# Side-chain swaps in a helical minibinder against a DUF6795 domain

Target, a DUF6795 domain-containing protein from Alteromonadales: MLGMLRKKYTVELCPEVKGQLTINGLPVKNQVVERSLTYGDEEYTDSAITDSNGHFSFNNKQLQSHFPGNILHEPIVRQAIYVDYKDDNYLLWHAYQDGTEPAVEFEQMLERIVAELTTPEKEFRIPSQTIDGKSYKIYSICNW

Starting minibinder, 65 residues: QEESEAERYLRKYRRYLRLYRKYYREFERSPSSGDSEQAEHDLQLAEFYLRRAQRAYREYLRRRQ

Structure prediction before any mutation:
């Protein structure tokens, strides 16, 4: 014990991700897809590899943390999913999760990533279904 | 003509550095009365790519003869 209450909280840094990579409508096979999640000045990384149909997935990522017990802590998770394909970088997802659990909108969007690599990156502004006046900003080449 | 592993990381470094400069330039171009939320996002993306550039450069140095 560090001389303070040491309650641990479950923090879900990112929900399950399911997606497909294509280029000109054709599957991008055997391609590494990378995920980078940042919380509390720590970065957590993992990767997936696309199959013969260009499909990939990531399990949800959870951890135990004392940070939510700190009243000065802002529970923000930076989420990035990206691909380095040949000579370019393609951003499938860049967003900030506000809180210790993904918004339902994030869960819905991330289970259905459709990434055509010829599509330019754009900004999505997604209104919260549950919190008045709140919107989520997402940068992505994907469509929903 | 196969590219060495060190050369691949140097090319990665240059690519990430270009992306860092892109988003940092967008951050700098934000109007003083403009969207501070947009400026913050551009700065955050710039930081994301800078970190990747630094990692790629360290890998290049490690694999260089």
């Amino acid at each position: 014990m560090l001389g303070m209450l040491r309650k641990k909280y479950t923090v879900e840094l990112c929900p399950e991700v399911k997606g497909q990579l294509t280029i000109n409508g054709l599957p991008v096979k055997n391609q590494v897809v990378e995920r980078s999640l940042t919380y509390g000045d720590e970065e957590y990384t993992d990767s997936a590899i696309t199959d013969s149909n260009g499909h990939f997935s990531f399990n949800n990522k959870q951890l135990q943390s004392h940070f939510p017990g700190n009243i000065l802590h802002e529970p923000i998770v930076r989420q990035a999913i990206y691909v380095d394909y040949k000579d370019d970088n393609y951003l499938l997802w860049h967003a900030y999760q506000d809180g210790t659990e993904p918004a339902v909108e994030f869960e819905q969007m991330l289970e259905r990533i459709v990434a055509e690599l010829t599509t330019p990156e754009k900004e999505f502004r997604i209104p919260s279904q549950t919190i008045d006046g709140k919107s989520y900003k997402i940068y992505s080449i994907c469509n929903w | 003509q196969e590219e060495s592993e060190a050369e691949r990381y140097l090319r990665k470094y240059r690519r990430y550095l270009r992306l860092y400069r892109k988003y940092y330039r967008e951050f700098e171009r934000s109007p003083s009365s403009g969207d501070s939320e947009q400026a913050e996002h551009d700065l955050q993306l710039a930081e994301f790519y800078l970190r990747r550039a630094q990692r790629a450069y360290r890998e290049y140095l490690r694999r260089r003869q």

The site lay mostly on the target's strands. Binder helix 1 ran past target D84 and N89 and the acidic loop residues D87, D88 and E121. Helix 2 crossed a surface rich in aromatic side chains, including target Y82, H94, Y96 and Y139, with target E43 near one end and K137 near the other.

All structures and binding effects described here were computed, so however plausible, they remain unmeasured predictions. Each mutant carried swaps in the binder and was compared with the baseline, the best design up to that point.

## The helix 2 contact with target E43

K12R+R52P scored far below the starting design. Binder R52 had formed a salt bridge with target E43 and a hydrogen bond with S36, despite lying near the like charge of target R78, while K12 in helix 1 only grazed target D84. The mutant had no reliable pose. Proline removes the charge and tends to break helices, making it the likelier cause, although the swaps were not separated.

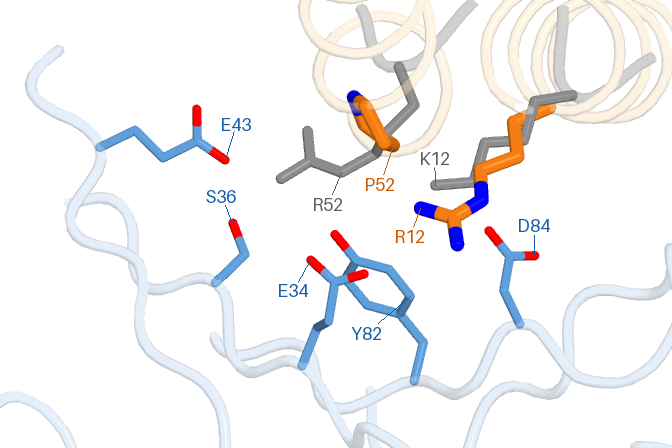
R52P+K12R near target E34, S36, E43, Y82 and D84, with old side chains in gray, new ones in orange and target residues in blue. Throughout, dashed lines are the polar contacts of just the one model drawn; only those that persist from model to model count as bonds in the text.

With R52F alone, predicted binding was weaker, and again the binder could not be placed with confidence. Phenylalanine suits a helix better than proline but cannot pair with target E43 or hydrogen-bond to S36, which suggested that the polar tip of arginine mattered.

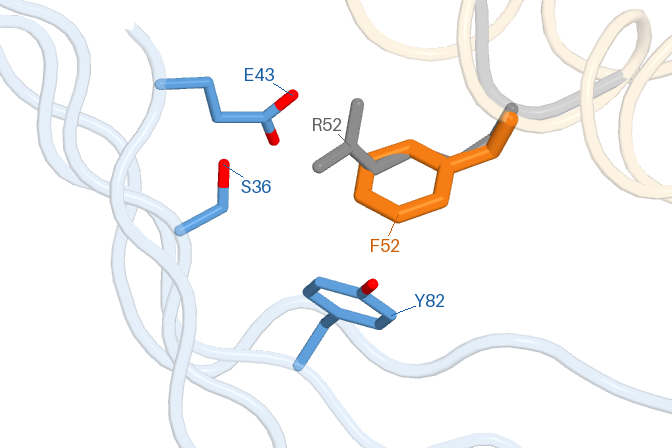
R52F laid onto the earlier design's pose, beside target S36, E43 and Y82.

K12Y+R52H was expected to reduce affinity sharply. No dependable pose emerged. Histidine is shorter than arginine and mostly neutral, so it probably could not replace the bridge to target E43, though the loss of charge near target D84 may also have contributed. The starting design remained the baseline.

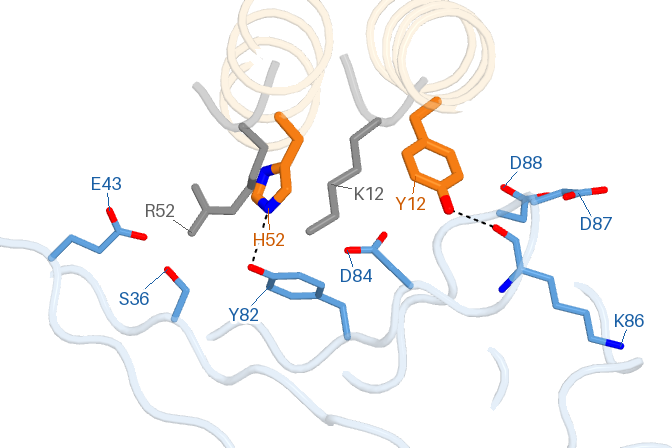
R52H+K12Y among target S36, E43, Y82, D84, K86, D87 and D88.

## Around target H94, Y96 and K137

The modelled interaction got stronger with E26R+Q44F, which became the baseline. Binder Q44 had hydrogen-bonded to and rested against target Y96, whereas F44 lay against target R78 and H94, both good partners for an aromatic ring. Binder H41 gained a hydrogen bond to target H94 and packing with Y96, Q38 settled against target Y139, and R51 no longer sat close to target R78. Position 26 in helix 1 made no lasting contact in either form. The contacts thus pointed toward F44, but neither swap was tested alone.

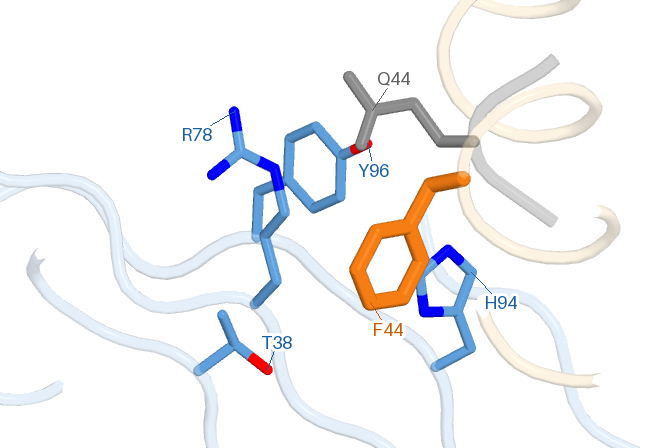
Q44F beside target T38, R78, H94 and Y96.

E40A scored below this baseline and was dropped. The glutamate in helix 2 had leaned on target Y96, while alanine reached it through a backbone hydrogen bond. That bond apparently did not make up for the lost side-chain packing.

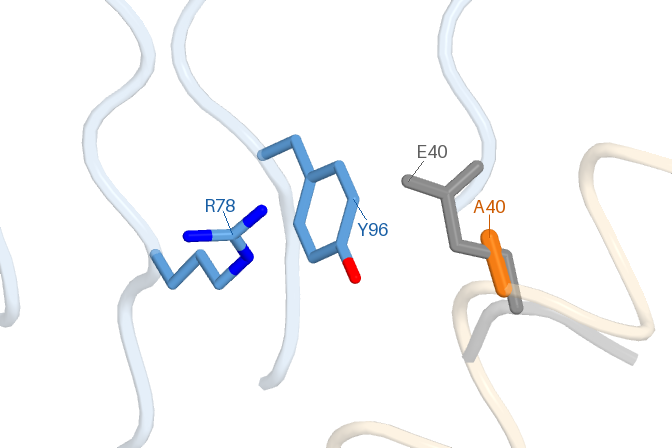
E40A next to target R78 and Y96.

For R11Y+E37R, predicted binding was much weaker, and the pose was uncertain. Binder R11 had formed a salt bridge with target D87, and E37 had lain against target K137. One swap removed a positive charge beside an acid and the other put one beside a lysine, so either could have been responsible.

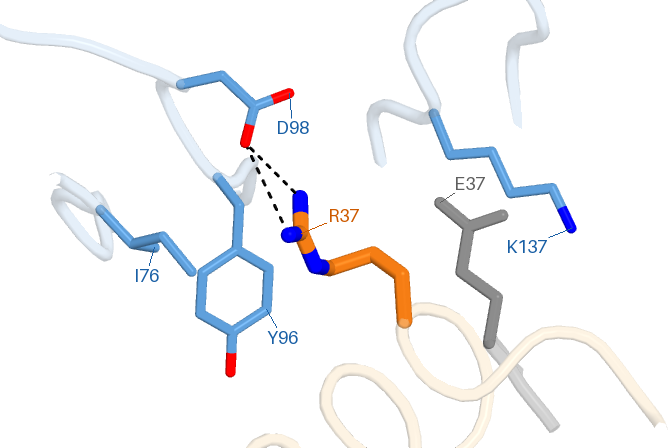
E37R near target I76, Y96, D98 and K137.

## Helix 1 at the acidic loop

R15I was expected to enhance affinity and was carried forward. Binder R15 had contacted target D84, D87 and D88, with a salt bridge to D84 and a hydrogen bond to the K86 backbone. Isoleucine kept only the packing with D87 and D88, but its neighbours took over the polar roles: binder K12 paired with target D84, and R11 bonded to the K86 backbone. A compact nonpolar side chain may have fitted the loop while leaving room for those residues.

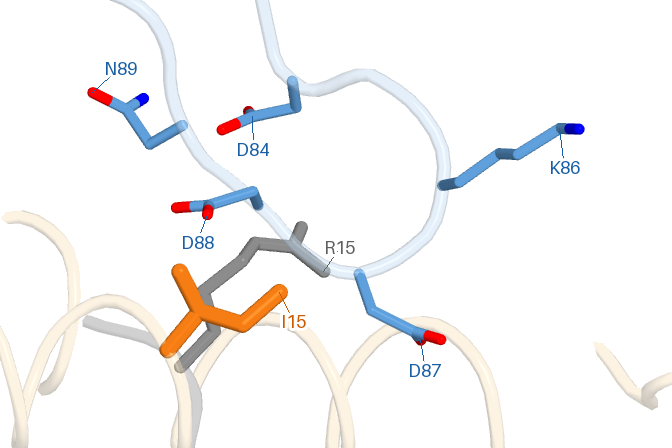
R15I against target D84, K86, D87, D88 and N89.

## Helix 2 across the strands

With R52Y, the modelled interaction got much weaker. In the baseline, R52 bridged to target E43, hydrogen-bonded to S36 and Y82, and lay along Y82. Tyrosine kept the Y82 packing and touched and hydrogen-bonded to E43, but lost the salt bridge and the original hydrogen bonds. A new pairing of binder K22 with target E121 did not compensate. As with the earlier replacements, the result suggested a need for arginine's charge and reach.

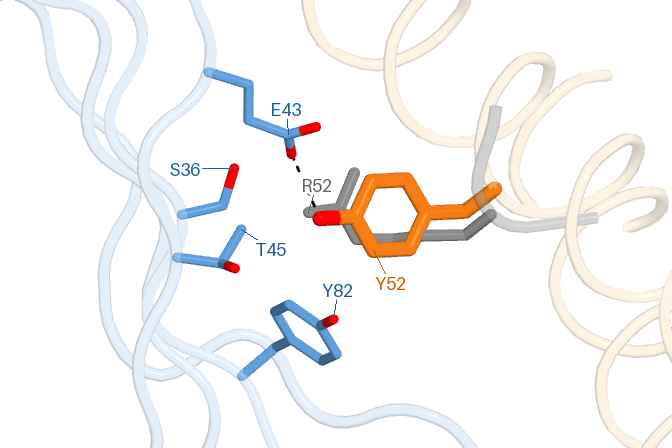
R52Y with target S36, E43, T45 and Y82.

E37D+F44H scored below the baseline. Binder position 37 still touched target K137. F44 had by then been nestled among target R78, H94 and Y96; histidine kept R78 and Y96 and added a hydrogen bond to Y96, but lost H94. The smaller, more polar ring may have filled this space less well, although the accompanying swap prevented a firm conclusion.

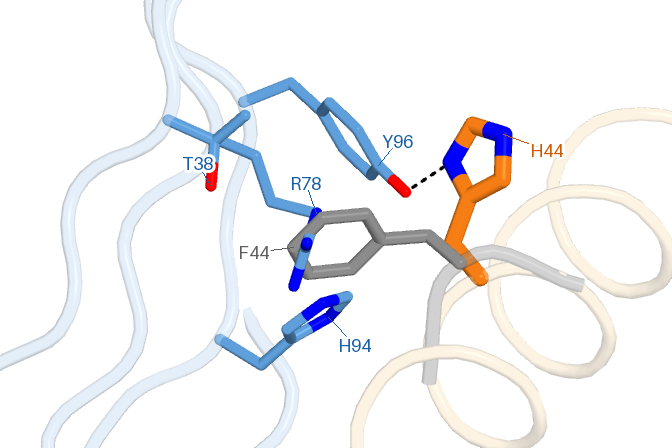
F44H among target T38, R78, H94 and Y96.

E37D by itself was also expected to reduce affinity, so it could have accounted for some or all of the previous loss. Aspartate kept the packing with target K137 and added a salt bridge to it, while binder R18 gained a hydrogen bond to the target D87 backbone. These contacts did not explain the decline. Aspartate's poorer helix propensity was one possible reason.

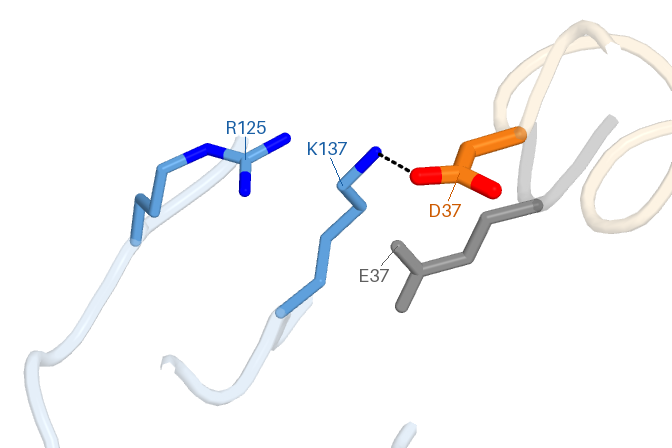
E37D near target R125 and K137.

Predicted binding was far weaker for Y49R. The tyrosine had both covered target N89 and hydrogen-bonded to it, and the mutant gave no trustworthy pose. A flexible, charged side chain was probably a poor substitute for a flat ring at this neutral amide.

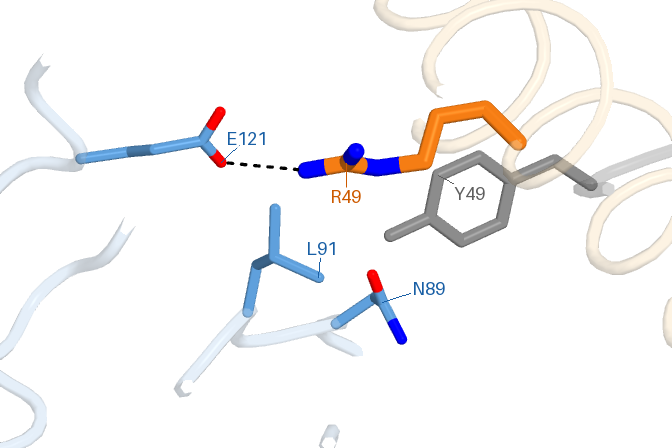
Y49R beside target N89, L91 and E121.

## Helix 1 from target E121 to D84

Y23N scored well below the baseline. Binder Y23 had hydrogen-bonded to target E121, whereas asparagine, presumably too short, made no persistent contact. On helix 2, F48 also lost its packing with target S36, suggesting that the effect spread beyond the swapped position.

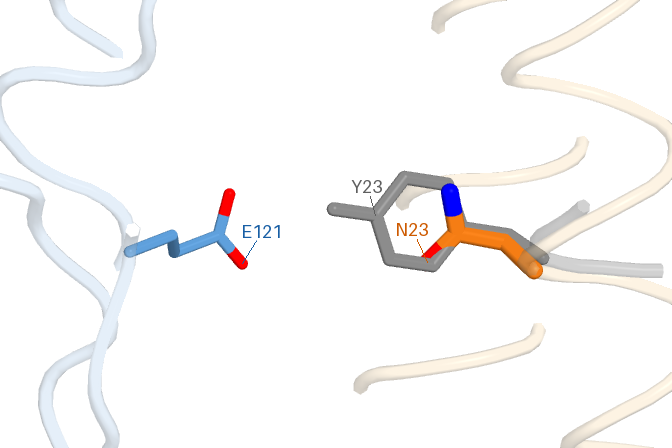
Y23N opposite target E121.

The modelled interaction weakened greatly with I15H. Isoleucine had fitted against target D87 and D88, but with histidine no convincing pose was found. Both arginine and isoleucine had packed here, so the rigid, polar ring may have had the wrong shape for the loop.

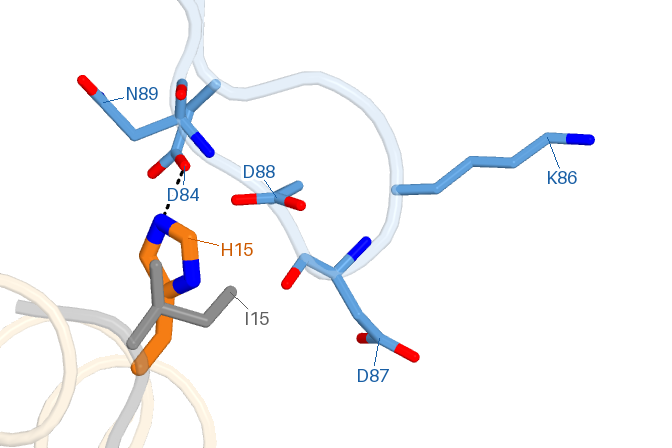
I15H at target D84, K86, D87, D88 and N89.

Y16S+F48L was expected to reduce affinity substantially. Serine lost the hydrogen bond and packing that Y16 had made with target D84. In helix 2, F48 had spanned target S36, A80 and Y82, of which leucine reached only Y82. The pose shifted: binder K12 traded target D84 for E34, R11 and I15 lost loop contacts, and E37 approached the like charge of target E123. Removing both rings probably loosened the fit, but their shares could not be separated.

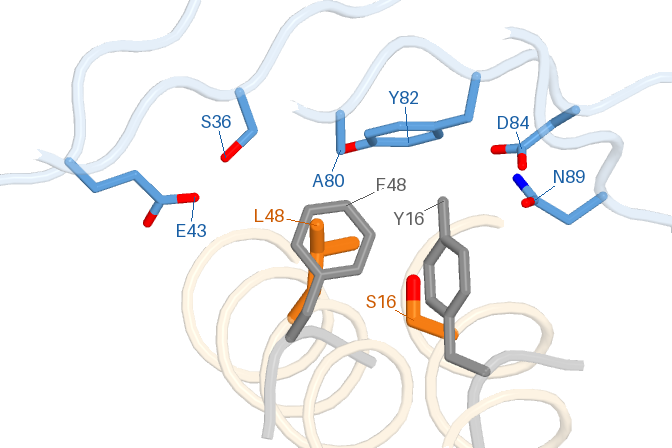
F48L+Y16S with target S36, E43, A80, Y82, D84 and N89.

L19N scored above the baseline and replaced it. Leucine had rested on target N89, which asparagine only brushed. The gains appeared nearby, as binder I15 reached target N89, R18 hydrogen-bonded to the target D87 backbone, and K22 formed a salt bridge with target E121. The smaller polar residue may have let helix 1 settle better on this polar surface.

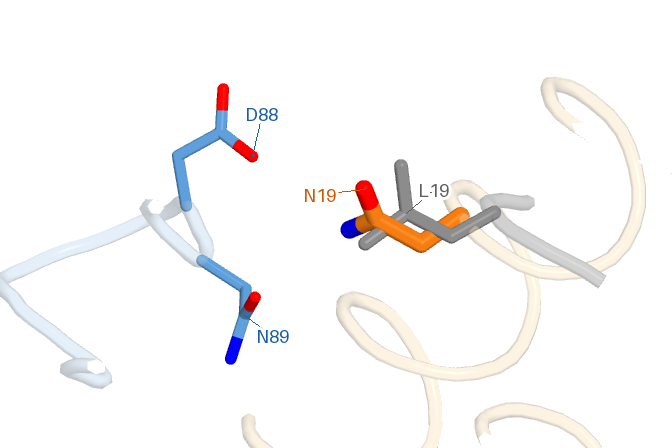
L19N next to target D88 and N89.

With Y16R, predicted binding became much weaker. Arginine replaced the tyrosine's hydrogen bond and packing at target D84 with salt bridges to target E34 and D84, and binder N19 gained a hydrogen bond to target N89. The added charge pairs evidently did not suffice, which implied that the ring's packing was worth more at this position.

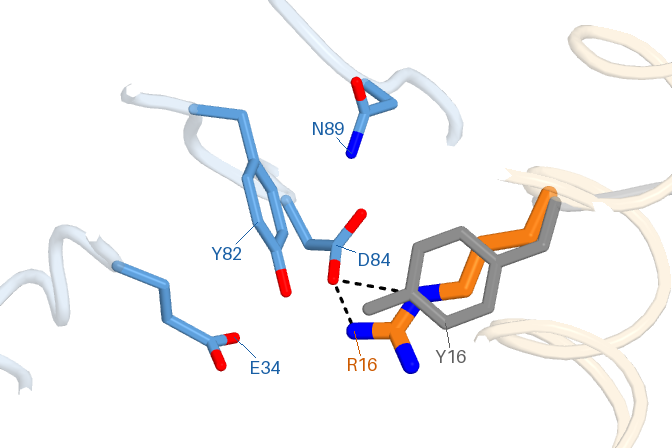
Y16R among target E34, Y82, D84 and N89.

## The surfaces around target Y139 and Y82

The modelled interaction strengthened with Q38N+D42N, and both helix 2 swaps were kept. Binder Q38 had only skimmed target E123, K137 and Y139, and D42 had made no stable contact. N38 hydrogen-bonded to K137 and Y139, while N42 both bonded to and lay against Y139. Binder H41 also gained packing with target K137, L45 with Y139, and N19 hydrogen-bonded to target N89. Short neutral amides appeared to suit this edge, though neither swap could be credited alone.

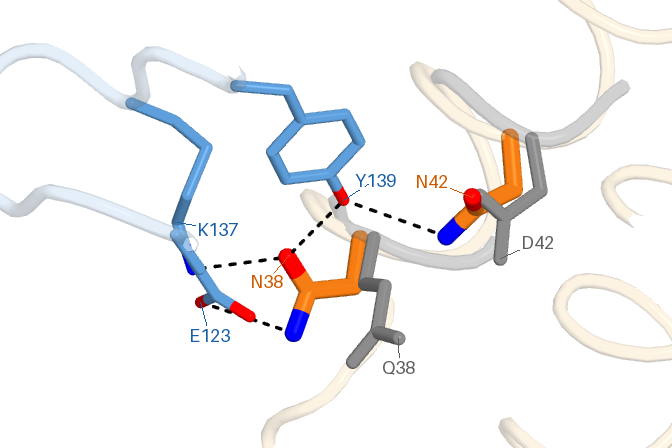
Q38N+D42N facing target E123, K137 and Y139.

R26V+F48L scored far below the new baseline and was discarded. Binder R26, initially without a partner, had come to form a salt bridge with target E121, which valine could not make. L48 touched target Y82 and N89 but lost S36 and A80. Binder E37 gained a salt bridge to target K137, while R11, I15 and N19 each lost contact around the acidic loop. Both mutants containing F48L fared badly, consistent with a need for the larger ring, but neither isolated it.

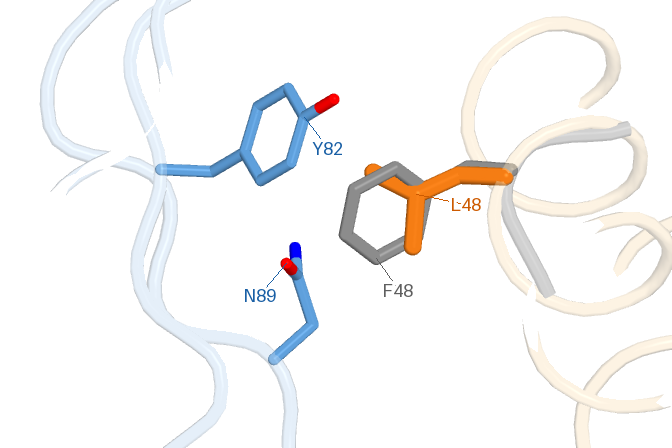
F48L near target Y82 and N89, with the old binder laid onto the new pose.

## What the target wants from a binder

The best design combined R15I+L19N+E26R+Q38N+D42N+Q44F. It had a confidently modelled interface, and its predicted binding was far stronger than that of the starting design.

Final sequence: QEESEAERYLRKYRIYLRNYRKYYRRFERSPSSGDSENAEHNLFLAEFYLRRAQRAYREYLRRRQ

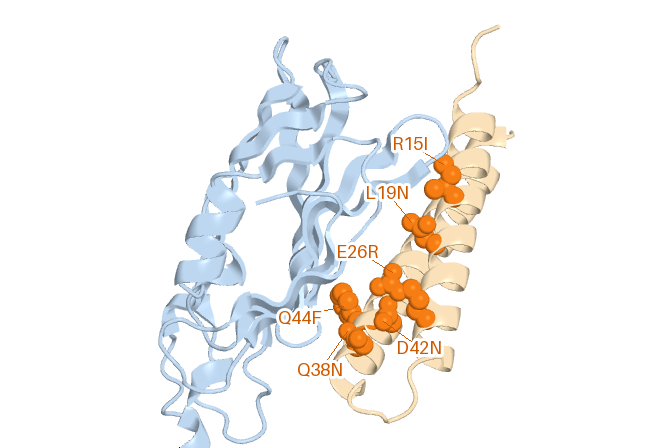
The whole final complex, with the target in pale blue, the binder in pale orange and side chains that differ from the start as orange spheres.

On helix 2, the predictions favored arginine at 52 facing target E43, S36 and Y82, tyrosine at 49 over target N89, and the longer acid, glutamate, at 37 and its retention at 40. With evidence only from paired swaps, they also favored phenylalanine at 44 among target R78, H94 and Y96, phenylalanine at 48 across S36, A80 and Y82, and asparagines at 38 and 42 beside Y139. Binder H41 and L45 packed between these patches but were never varied.

On helix 1, they favored a compact nonpolar residue at 15 against the acidic loop, a small amide at 19 near target N89, and tyrosines at 16 and 23 reaching target D84 and E121. Binder K12, R18, K22 and R26 supplied the surrounding salt bridges.

The predictions argued against replacing R52, shrinking the interface aromatics, or putting histidine at 15. They also discouraged adding positive charge simply because the target is acidic nearby: isoleucine scored above arginine at 15, and tyrosine scored far above it at 16.